The surface this nanobody covers is a patch of mostly helical target, greasy in the middle and acidic towards its edges. The target is the HAD domain-containing protein from Burkholderiales, a member of a superfamily best known for phosphatases and related hydrolases. Everything said here about structure and binding is computed; none of it has been measured at the bench.

Target sequence: MILFLDFDGVTHPFGCTIDQYFNRLNLLETWLRQQPGVNIVISSSWRVAHPFDEMQSFFSTDIQPRVIGATPIIKRDNWEQFDGEPPPTRFEREIEVTRWIAARAEPWHAWAALDDQAWLYKPFNPRVVLCDGRVGLTQRELARLDGILGLAPGLKV

Starting nanobody sequence: QVQLVETGGGLVQAGGSLRLSCAASGNTENINKFGWYRQAPGKQRELVAAIYLLGFTKYADSVQGRFTISRDNAKNAVYLQMNSLTPEDTAVYFCNAKQLPADYYYYLYDYWGQGTQVTVSS

Co-folded model of the target and the binder:
Amino acid sequence: MILFLDFDGVTHPFGCTIDQYFNRLNLLETWLRQQPGVNIVISSSWRVAHPFDEMQSFFSTDIQPRVIGATPIIKRDNWEQFDGEPPPTRFEREIEVTRWIAARAEPWHAWAALDDQAWLYKPFNPRVVLCDGRVGLTQRELARLDGILGLAPGLKV
Amino acid sequence: QVQLVETGGGLVQAGGSLRLSCAASGNTENINKFGWYRQAPGKQRELVAAIYLLGFTKYADSVQGRFTISRDNAKNAVYLQMNSLTPEDTAVYFCNAKQLPADYYYYLYDYWGQGTQVTVSS
């Protein structure tokens, strides 16, 4: 099972100060420890500027092996990615997510995306959970992920 | 636009130390990475050290354990402490900054200083 994970507006509030970066990550990691079948693929714009090993290091050491990759980057001037045609101008993150899935040997994995920017996905995509970017992720978004991924809620006892 | 100014280069004897400084000015929001590169005569420019916004660092194998990169986010400055220098460290040292604008599809902007000469005599 794959969770495509944004950072800004998800793991921390959008536009936050540097000391607030990843301040919601403990909440996500608590959920990940309850859901051991879920792996992370980074979809954040941070992947453009930051090496994968740095972004992997933001996670706790027990979660780091579950951060397995990052989505491909759609570059506006790289028409070779699109057979010599202009890159798409809408739903760009959904396209990057879909390209990552298509490149795998097992393209039928259950997946969800956790993001704060609705316009990066086709309207009404049932696999996208939207955070309030002013706050970041909460328990409400994590409960939505359980439903989308076909997972049992945390402790049942 | 970002402007980068290097200081601290000069002549030093083998085994000595130098500290390079790079000050960034202009639109310095969202500078994700600072780097020090060097170019010796007849060689390609090579990465020496990099530091990212949250303090993650990378070093060339040839300088690991001898050089230390640091940044001061409040001053928009980056530093390279160079210890145990050898004649092979002789080069022009360049400050580099990489900036990711808020626009999802823009390329990473790439800024370079003019360089500072480091000469290590035997």
């Amino acid at each position: 099972m794959i969770l495509f994970l944004d950072f800004d507006g998800v793991t921390h509030p959008f536009g936050c100060t540097i000391d607030q970066y990843f301040n919601r990550l403990n909440l996500l990691e608590t959920w990940l420890r309850q859901q051991p079948g879920v792996n992370i693929v980074i979809s954040s714009s941070w992947r453009v500027a930051h090496p994968f090993d740095e972004m992997q290091s933001f996670f706790s050491t027990d979660i780091q092996p579950r951060v397995i990759g990052a989505t491909p980057i759609i570059k506006r001037d790289n028409w070779e990615q699109f057979d010599g045609e202009p890159p798409p101008t809408r739903f760009e993150r959904e396209i990057e997510v879909t390209r990552w899935i298509a490149a795998r040997a097992e393209p039928w994995h259950a997946w969800a995306a956790l993001d704060d920017q609705a316009w990066l996905y086709k309207p009404f995509n049932p696999r996208v959970v939207l955070c309030d970017g002013r706050v970041g992720l909460t328990q409400r978004e994590l409960a939505r992920l359980d439903g989308i991924l076909g997972l049992a809620p945390g402790l049942k006892v | 636009q970002v402007q980068l100014v290097e200081t601290g280069g000069g002549l030093v004897q083998a085994g000595g130390s130098l500290r390079l400084s790079c000050a960034a000015s202009g639109n310095t929001e969202n500078i994700n990475k600072f780097g020090w590169y060097r170019q010796a005569p007849g060689k390609q420019r090579e990465l020496v050290a990099a530091i990212y916004l949250l303090g993650f660092t990378k070093y060339a194998d040839s300088v690991q354990g001898r050089f230390t990169i640091s940044r001061d986010n409040a001053k928009n400055a980056v530093y390279l402490q160079m210890n145990s220098l050898t004649p092979e460290d002789t080069a022009v040292y360049f400050c580099n900054a990489k900036q990711l604008p808020a626009d999802y599809y823009y390329y990473l902007y790439d800024y370079w200083g003019q360089g500072t000469q480091v000469t290590v005599s035997s």

Residues in both chains are numbered sequentially from the first one shown, so the nanobody numbers do not follow an antibody scheme.

In the starting model, the second binding loop of the nanobody, CDR2, does much of the work. Its L54 sits in a hydrophobic pocket formed by target residues I18, Y21, F22, W46 and F58, with L53 beside it against I18 and Y21. Further along the loop, Y52 and F56 lie over target P51 and E54, F56 also meets D53, and K58 forms a salt bridge with D53. From CDR1, N32 hydrogen-bonds to target H50 and rests against A49. From CDR3, L100 covers S45, V48 and A49, Y104 reaches E92, R93 and E96, and Y105 touches R76.

## F to R at position 56

The first candidate changes F to R at position 56, in CDR2 of the binder. It scores far below the starting design, which remains the running best. The original F56 lies against target P51, D53 and E54. The model does not settle R56 into any dependable position, so its contacts cannot be read. Two acidic neighbours might seem to invite a positive charge, but the likely problem is that R gives up the aromatic surface that F offers to P51.

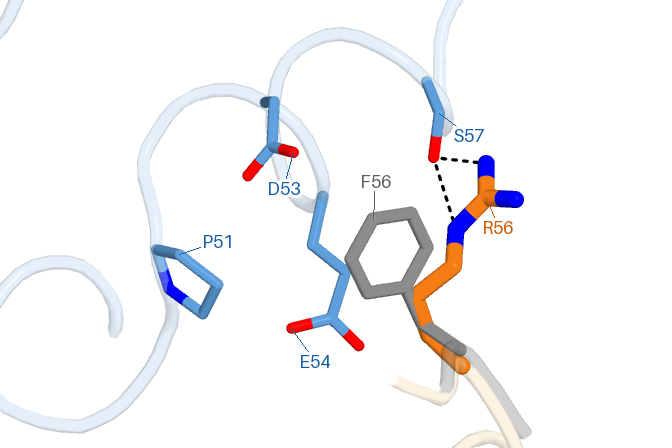
Close-up of F to R at position 56, with the old side chain in gray, the new one in orange and target residues P51, D53, E54 and S57 in blue. Only one of the repeated predictions is pictured each time, with dashes for its possible hydrogen bonds; a bond that most other predictions lack is treated as absent in the text.

## L to I at position 54

Next comes L to I at position 54, the CDR2 residue in the hydrophobic pocket. This candidate is predicted to bind worse, and the change is dropped. L54 touches five target residues: I18, Y21, F22, W46 and F58. I54 is just as greasy and the same size, yet its placement in the model is uncertain. Since only the branching of the side chain differs, the pocket is probably sensitive to shape as well as to hydrophobicity.

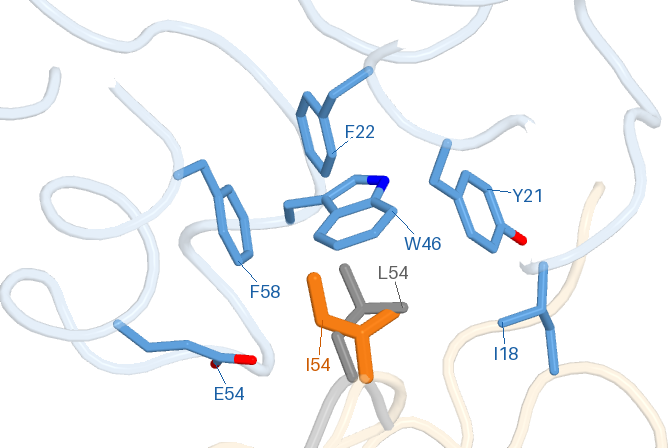
Close-up of L to I at position 54, with target residues I18, Y21, F22, W46, E54 and F58.

## L to Y at position 100

Here L becomes Y at position 100, in CDR3. Predicted affinity decreases sharply, and the running best is still the starting design. L100 covers target S45, V48 and A49, a patch of small and medium side chains. Y100 has no reliably modelled position there. A plausible reading is that the larger ring, with its polar hydroxyl, is poorly accommodated where a compact aliphatic side chain fits.

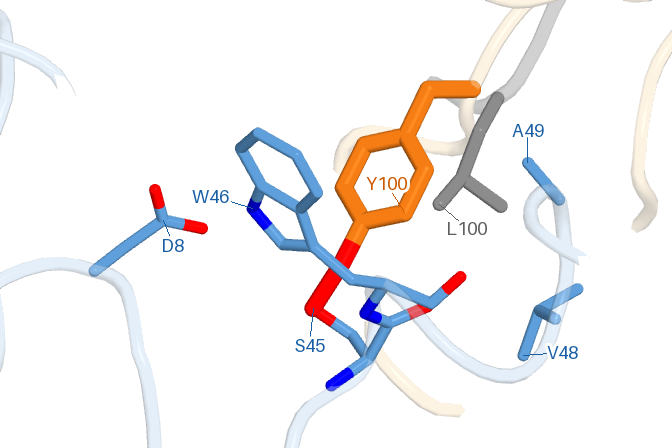
Close-up of L to Y at position 100, with target residues D8, S45, W46, V48 and A49.

## D to R at position 103

This candidate changes D to R at position 103, also in CDR3. It scores above the starting design and becomes the running best. D103 makes no steady contact with the target. R103 forms a salt bridge with target D116 and lies against F14 and Q117. The charge reversal probably explains much of the gain, because an acidic side chain near D116 would be repelled where a basic one is attracted.

The rest of CDR3 shifts too. A102 now meets target F14, and Y106 meets I73 and I74, while Y104 loses its contact with E92 and Y105 its contact with R76.

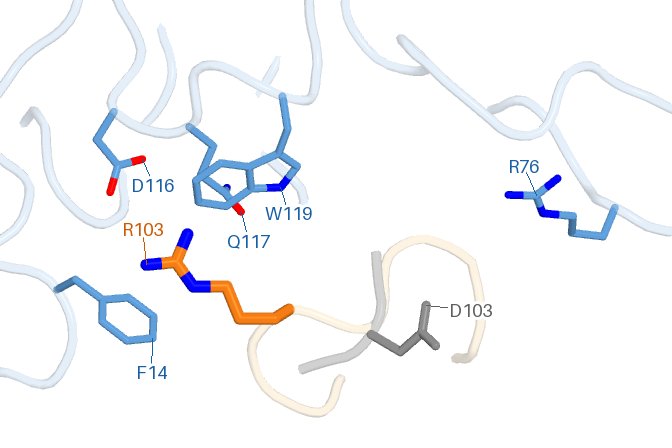
Close-up of D to R at position 103, with target residues F14, R76, D116, Q117 and W119.

## Y to N at position 52

With R103 in place, Y is changed to N at position 52 in CDR2. The candidate scores far below the running best and is set aside. Y52 spreads across target H50, P51 and E54. N52 is not placed with any certainty, so no replacement contacts can be claimed. N is smaller and has no aromatic ring, and the loss of that broad surface is the likeliest cause.

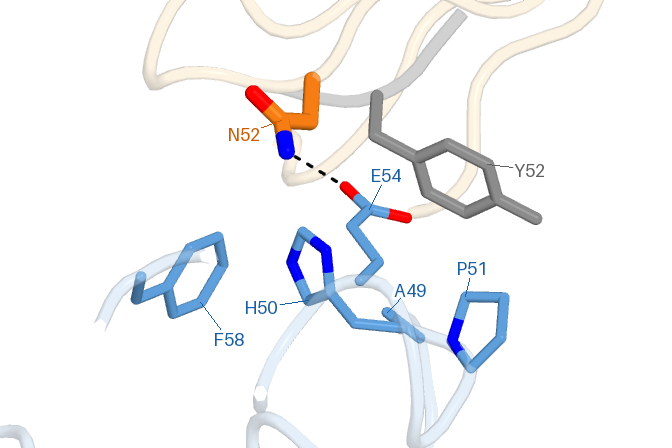
Close-up of Y to N at position 52, with target residues A49, H50, P51, E54 and F58.

## L to H at position 100

Position 100 is tried again, this time as L to H. The result is predicted to bind worse than the running best, so L100 stays. In the model, H100 touches the same two target residues that L100 does in the running best, S45 and V48. Elsewhere, L54 loses its contact with Y21. The contacts at position 100 do not themselves account for the drop; one possibility is that a polar ring is less at home than an aliphatic side chain beside V48.

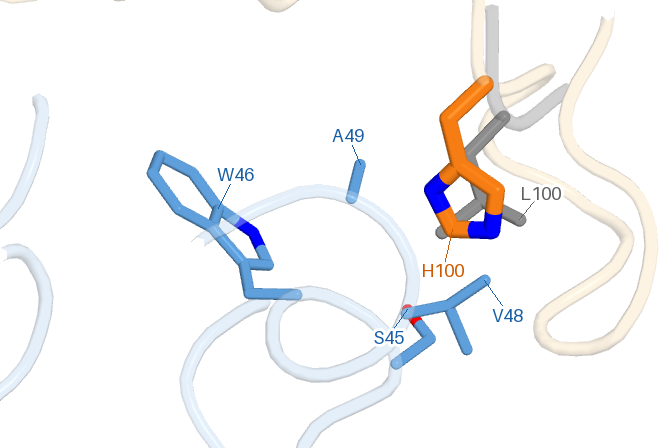
Close-up of L to H at position 100, with target residues S45, W46, V48 and A49.

## L to Q at position 100

The same position now goes from L to Q. Again predicted affinity decreases, and again the change is not kept. Q100 gains a hydrogen bond from its side chain to the backbone of target S45, but it no longer packs against S45 and V48 as L100 does. A102 also loses F14. The new hydrogen bond apparently does not repay the lost hydrophobic contact.

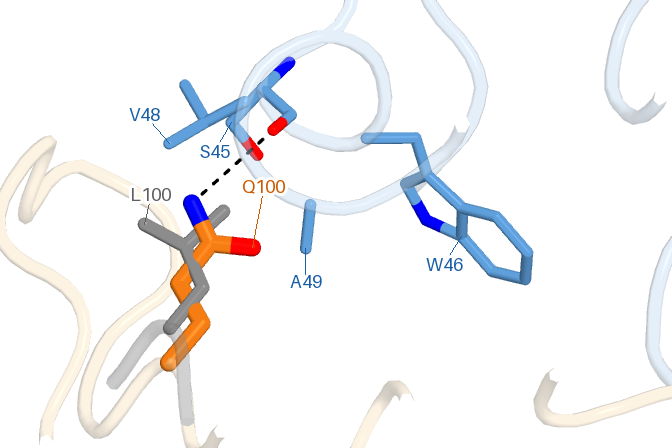
Close-up of L to Q at position 100, with target residues S45, W46, V48 and A49.

## N to R at position 30

Attention moves to CDR1, where N becomes R at position 30. This candidate is predicted to bind better and becomes the running best, now carrying R30 and R103. N30 has only a marginal contact with target Y21. R30 forms a salt bridge with target D8, and that new pairing of opposite charges is the probable source of the gain. The one loss seen elsewhere is the contact between Y106 and I74.

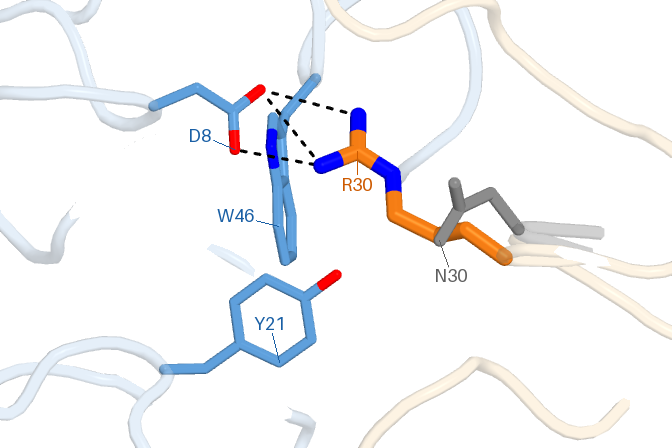
Close-up of N to R at position 30, with target residues D8, Y21 and W46.

## L to Y at position 54 with R to S at position 103

Two changes arrive together: L to Y at position 54 in CDR2, and R to S at position 103 in CDR3. The pair scores far below the running best, and neither is carried forward. L54 fills the pocket of I18, Y21, F22, W46 and F58, while R103 holds the salt bridge with D116 and the contacts with F14 and Q117. Neither Y54 nor S103 has a trustworthy position in the model.

Y is bulkier and more polar than L, and S has no charge to offer D116, so either change could hurt. The candidate cannot say how the damage divides between them.

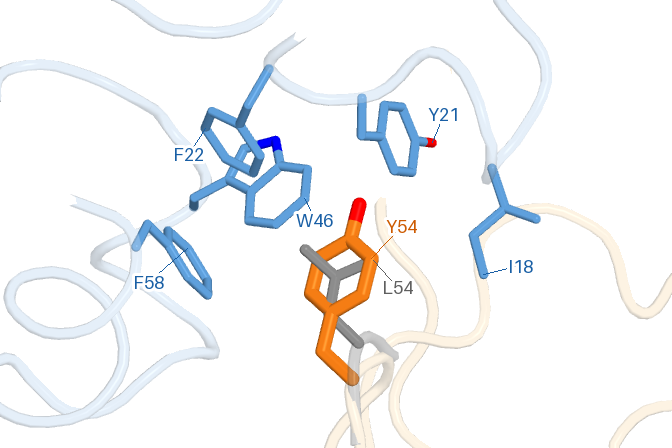
Close-up of L to Y at position 54, with target residues I18, Y21, F22, W46 and F58.

## A to R at position 102

In CDR3, A is changed to R at position 102. The candidate scores level with the running best, which is left unchanged. A102 touches target F14, and so does R102. The longer, charged side chain finds no acidic partner in the model, which fits the lack of any clear gain. L53 loses its contact with I18, though nothing shows whether that matters to the result.

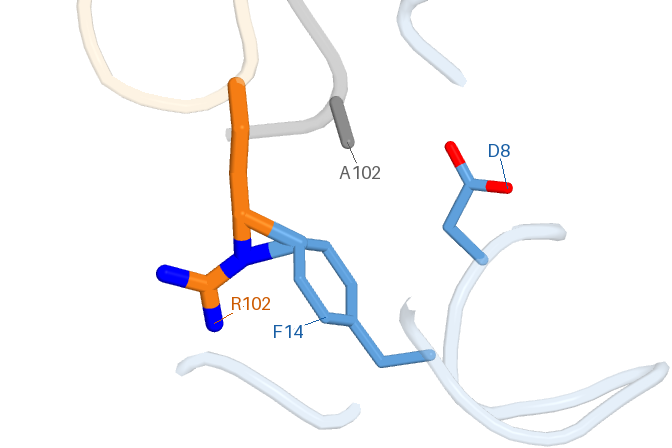
Close-up of A to R at position 102, with target residues D8 and F14.

## F to Y at position 56

Position 56 returns, now as F to Y. Predicted affinity is essentially unchanged, and F56 is retained. Y56 keeps all the contacts of F56 with target P51, D53 and E54, and adds a hydrogen bond to D53. The aromatic ring is preserved, which probably explains why nothing is lost. The extra hydrogen bond brings no visible benefit.

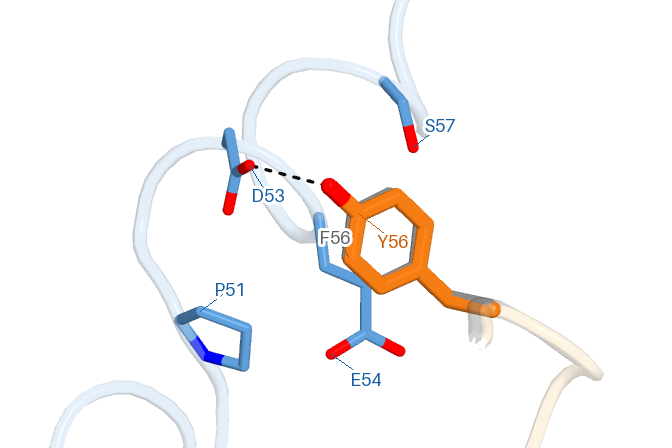
Close-up of F to Y at position 56, with target residues P51, D53, E54 and S57.

## Y to R at position 52

Y is changed to R at position 52, the second replacement tried there. This one is predicted to bind far worse, and Y52 stays. R52 does form a salt bridge with target E54 and still touches P51, but it gives up H50. Other contacts go as well: N32 no longer packs against H50, and L54 loses I18 and Y21. Y106 picks up V48 in exchange. The new charge pair seems unable to make up for the missing aromatic ring and the weakened contacts around it.

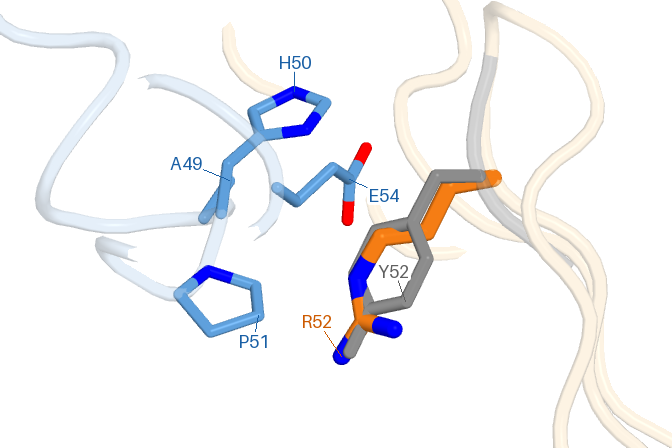
Close-up of Y to R at position 52, with target residues A49, H50, P51 and E54.

## Y to N at position 106

Late in CDR3, Y becomes N at position 106. The candidate scores above the running best and replaces it, so the design now has R30, R103 and N106. In the previous running best, Y106 has no steady contact with the target. N106 packs against target I73 and I74, and its side chain hydrogen-bonds both to the backbone of I74 and to E96. A small polar side chain appears to suit this spot, where hydrogen-bonding partners are within reach.

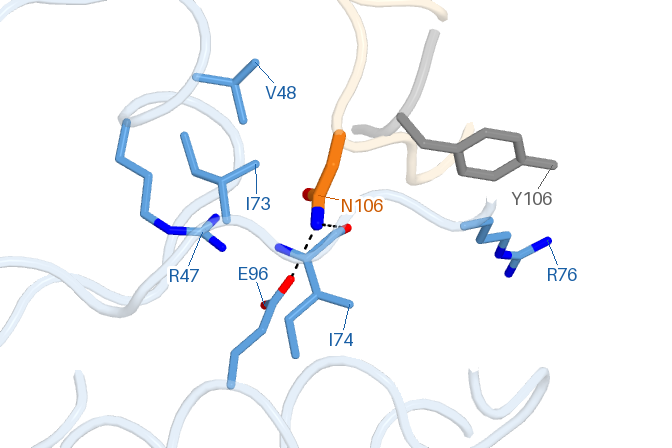
Close-up of Y to N at position 106, with target residues R47, V48, I73, I74, R76 and E96.

## L to K at position 54

The pocket residue is changed once more, L to K at position 54. It is predicted to bind worse than the running best, and L54 is kept. K54 still touches target F22 and F58 but loses I18, Y21 and W46. Putting a positive charge into a largely hydrophobic pocket is probably costly, and no acidic partner appears in the model to offset it.

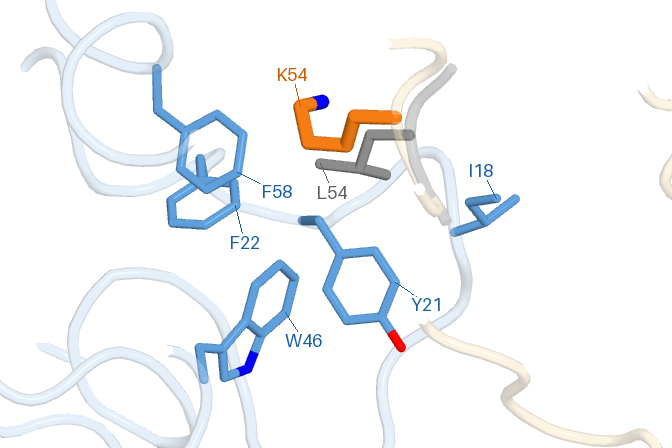
Close-up of L to K at position 54, with target residues I18, Y21, F22, W46 and F58.

## L to Y at position 53

Next door in CDR2, L is changed to Y at position 53. The candidate falls far below the running best and is not adopted. L53 packs against target I18, Y21 and W46, whereas Y53 keeps only I18. The disturbance spreads: R30 loses its salt bridge with D8, L54 loses F22, and L100 loses V48, while R103 gains Q117. The bulkier ring probably fits less well in the space that L occupies.

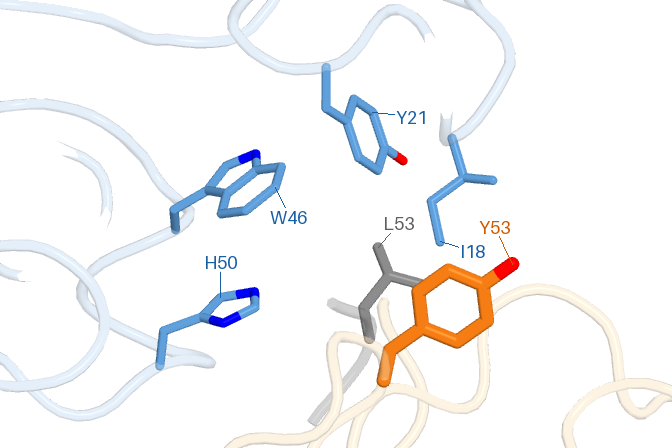
Close-up of L to Y at position 53, with target residues I18, Y21, W46 and H50.

## N to D at position 32 with A to R at position 102

This candidate pairs N to D at position 32 in CDR1 with A to R at position 102 in CDR3. It is predicted to bind better than the running best and takes its place. D32 keeps the hydrogen bond and the packing with target H50, though not the contact with A49. R102 packs against F14, which A102 only grazes. Elsewhere, R30 gains W46, and Y105 gains R93 and L120.

An acidic side chain may pair more favourably with H50, particularly if the histidine is protonated. A to R at position 102 made no clear difference alone in an earlier background, which hints that D32 matters, but N to D is never tested by itself, so the credit remains shared.

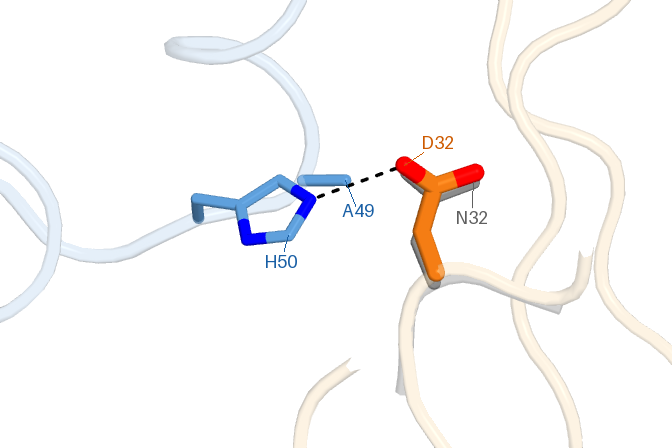
Close-up of N to D at position 32, with target residues A49 and H50.

## The final design

The last candidate is the best overall, and it scores far above the starting design. It differs by five changes: N to R at 30, N to D at 32, A to R at 102, D to R at 103 and Y to N at 106.

Final nanobody sequence: QVQLVETGGGLVQAGGSLRLSCAASGNTERIDKFGWYRQAPGKQRELVAAIYLLGFTKYADSVQGRFTISRDNAKNAVYLQMNSLTPEDTAVYFCNAKQLPRRYYNYLYDYWGQGTQVTVSS

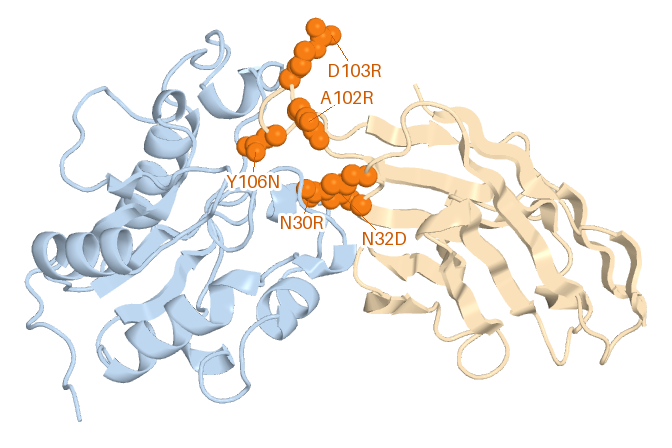
The whole final complex, with the target in pale blue, the binder in pale orange and the side chains that differ from the start shown as orange spheres.

## What this target wants from a binder

The predictions favor a hydrophobic, closely fitted centre with charged and polar contacts around it. At position 54, L is preferred in the pocket of I18, Y21, F22, W46 and F58: I and K both score lower, as does Y, though Y was tried only alongside a second change. L is also favored at 53, where Y does badly, and at 100, where Y, H and Q all fall short against the patch around V48.

Over P51 and E54, the predictions call for aromatic rings. Y52 outperforms both N and R, and position 56 accepts F or Y but not R. Nearby acidic residues are therefore not reason enough to swap a ring for a positive charge, even when a salt bridge forms, as it does with R52.

Positive charge appears useful where it replaces a side chain that was contributing little: R30 facing D8, and R103 facing D116. K58 keeps its salt bridge with D53 throughout, but no alternative was tested. N at 106 is favored over Y, with hydrogen bonds to E96 and the backbone of I74. D32 beside H50 and R102 against F14 are promising as a pair, with their separate contributions unresolved.

What to avoid, on these predictions, is polarity or extra bulk in the leucine positions, and the loss of an aromatic ring at 52 or 56. A new hydrogen bond or salt bridge is best judged by what it displaces.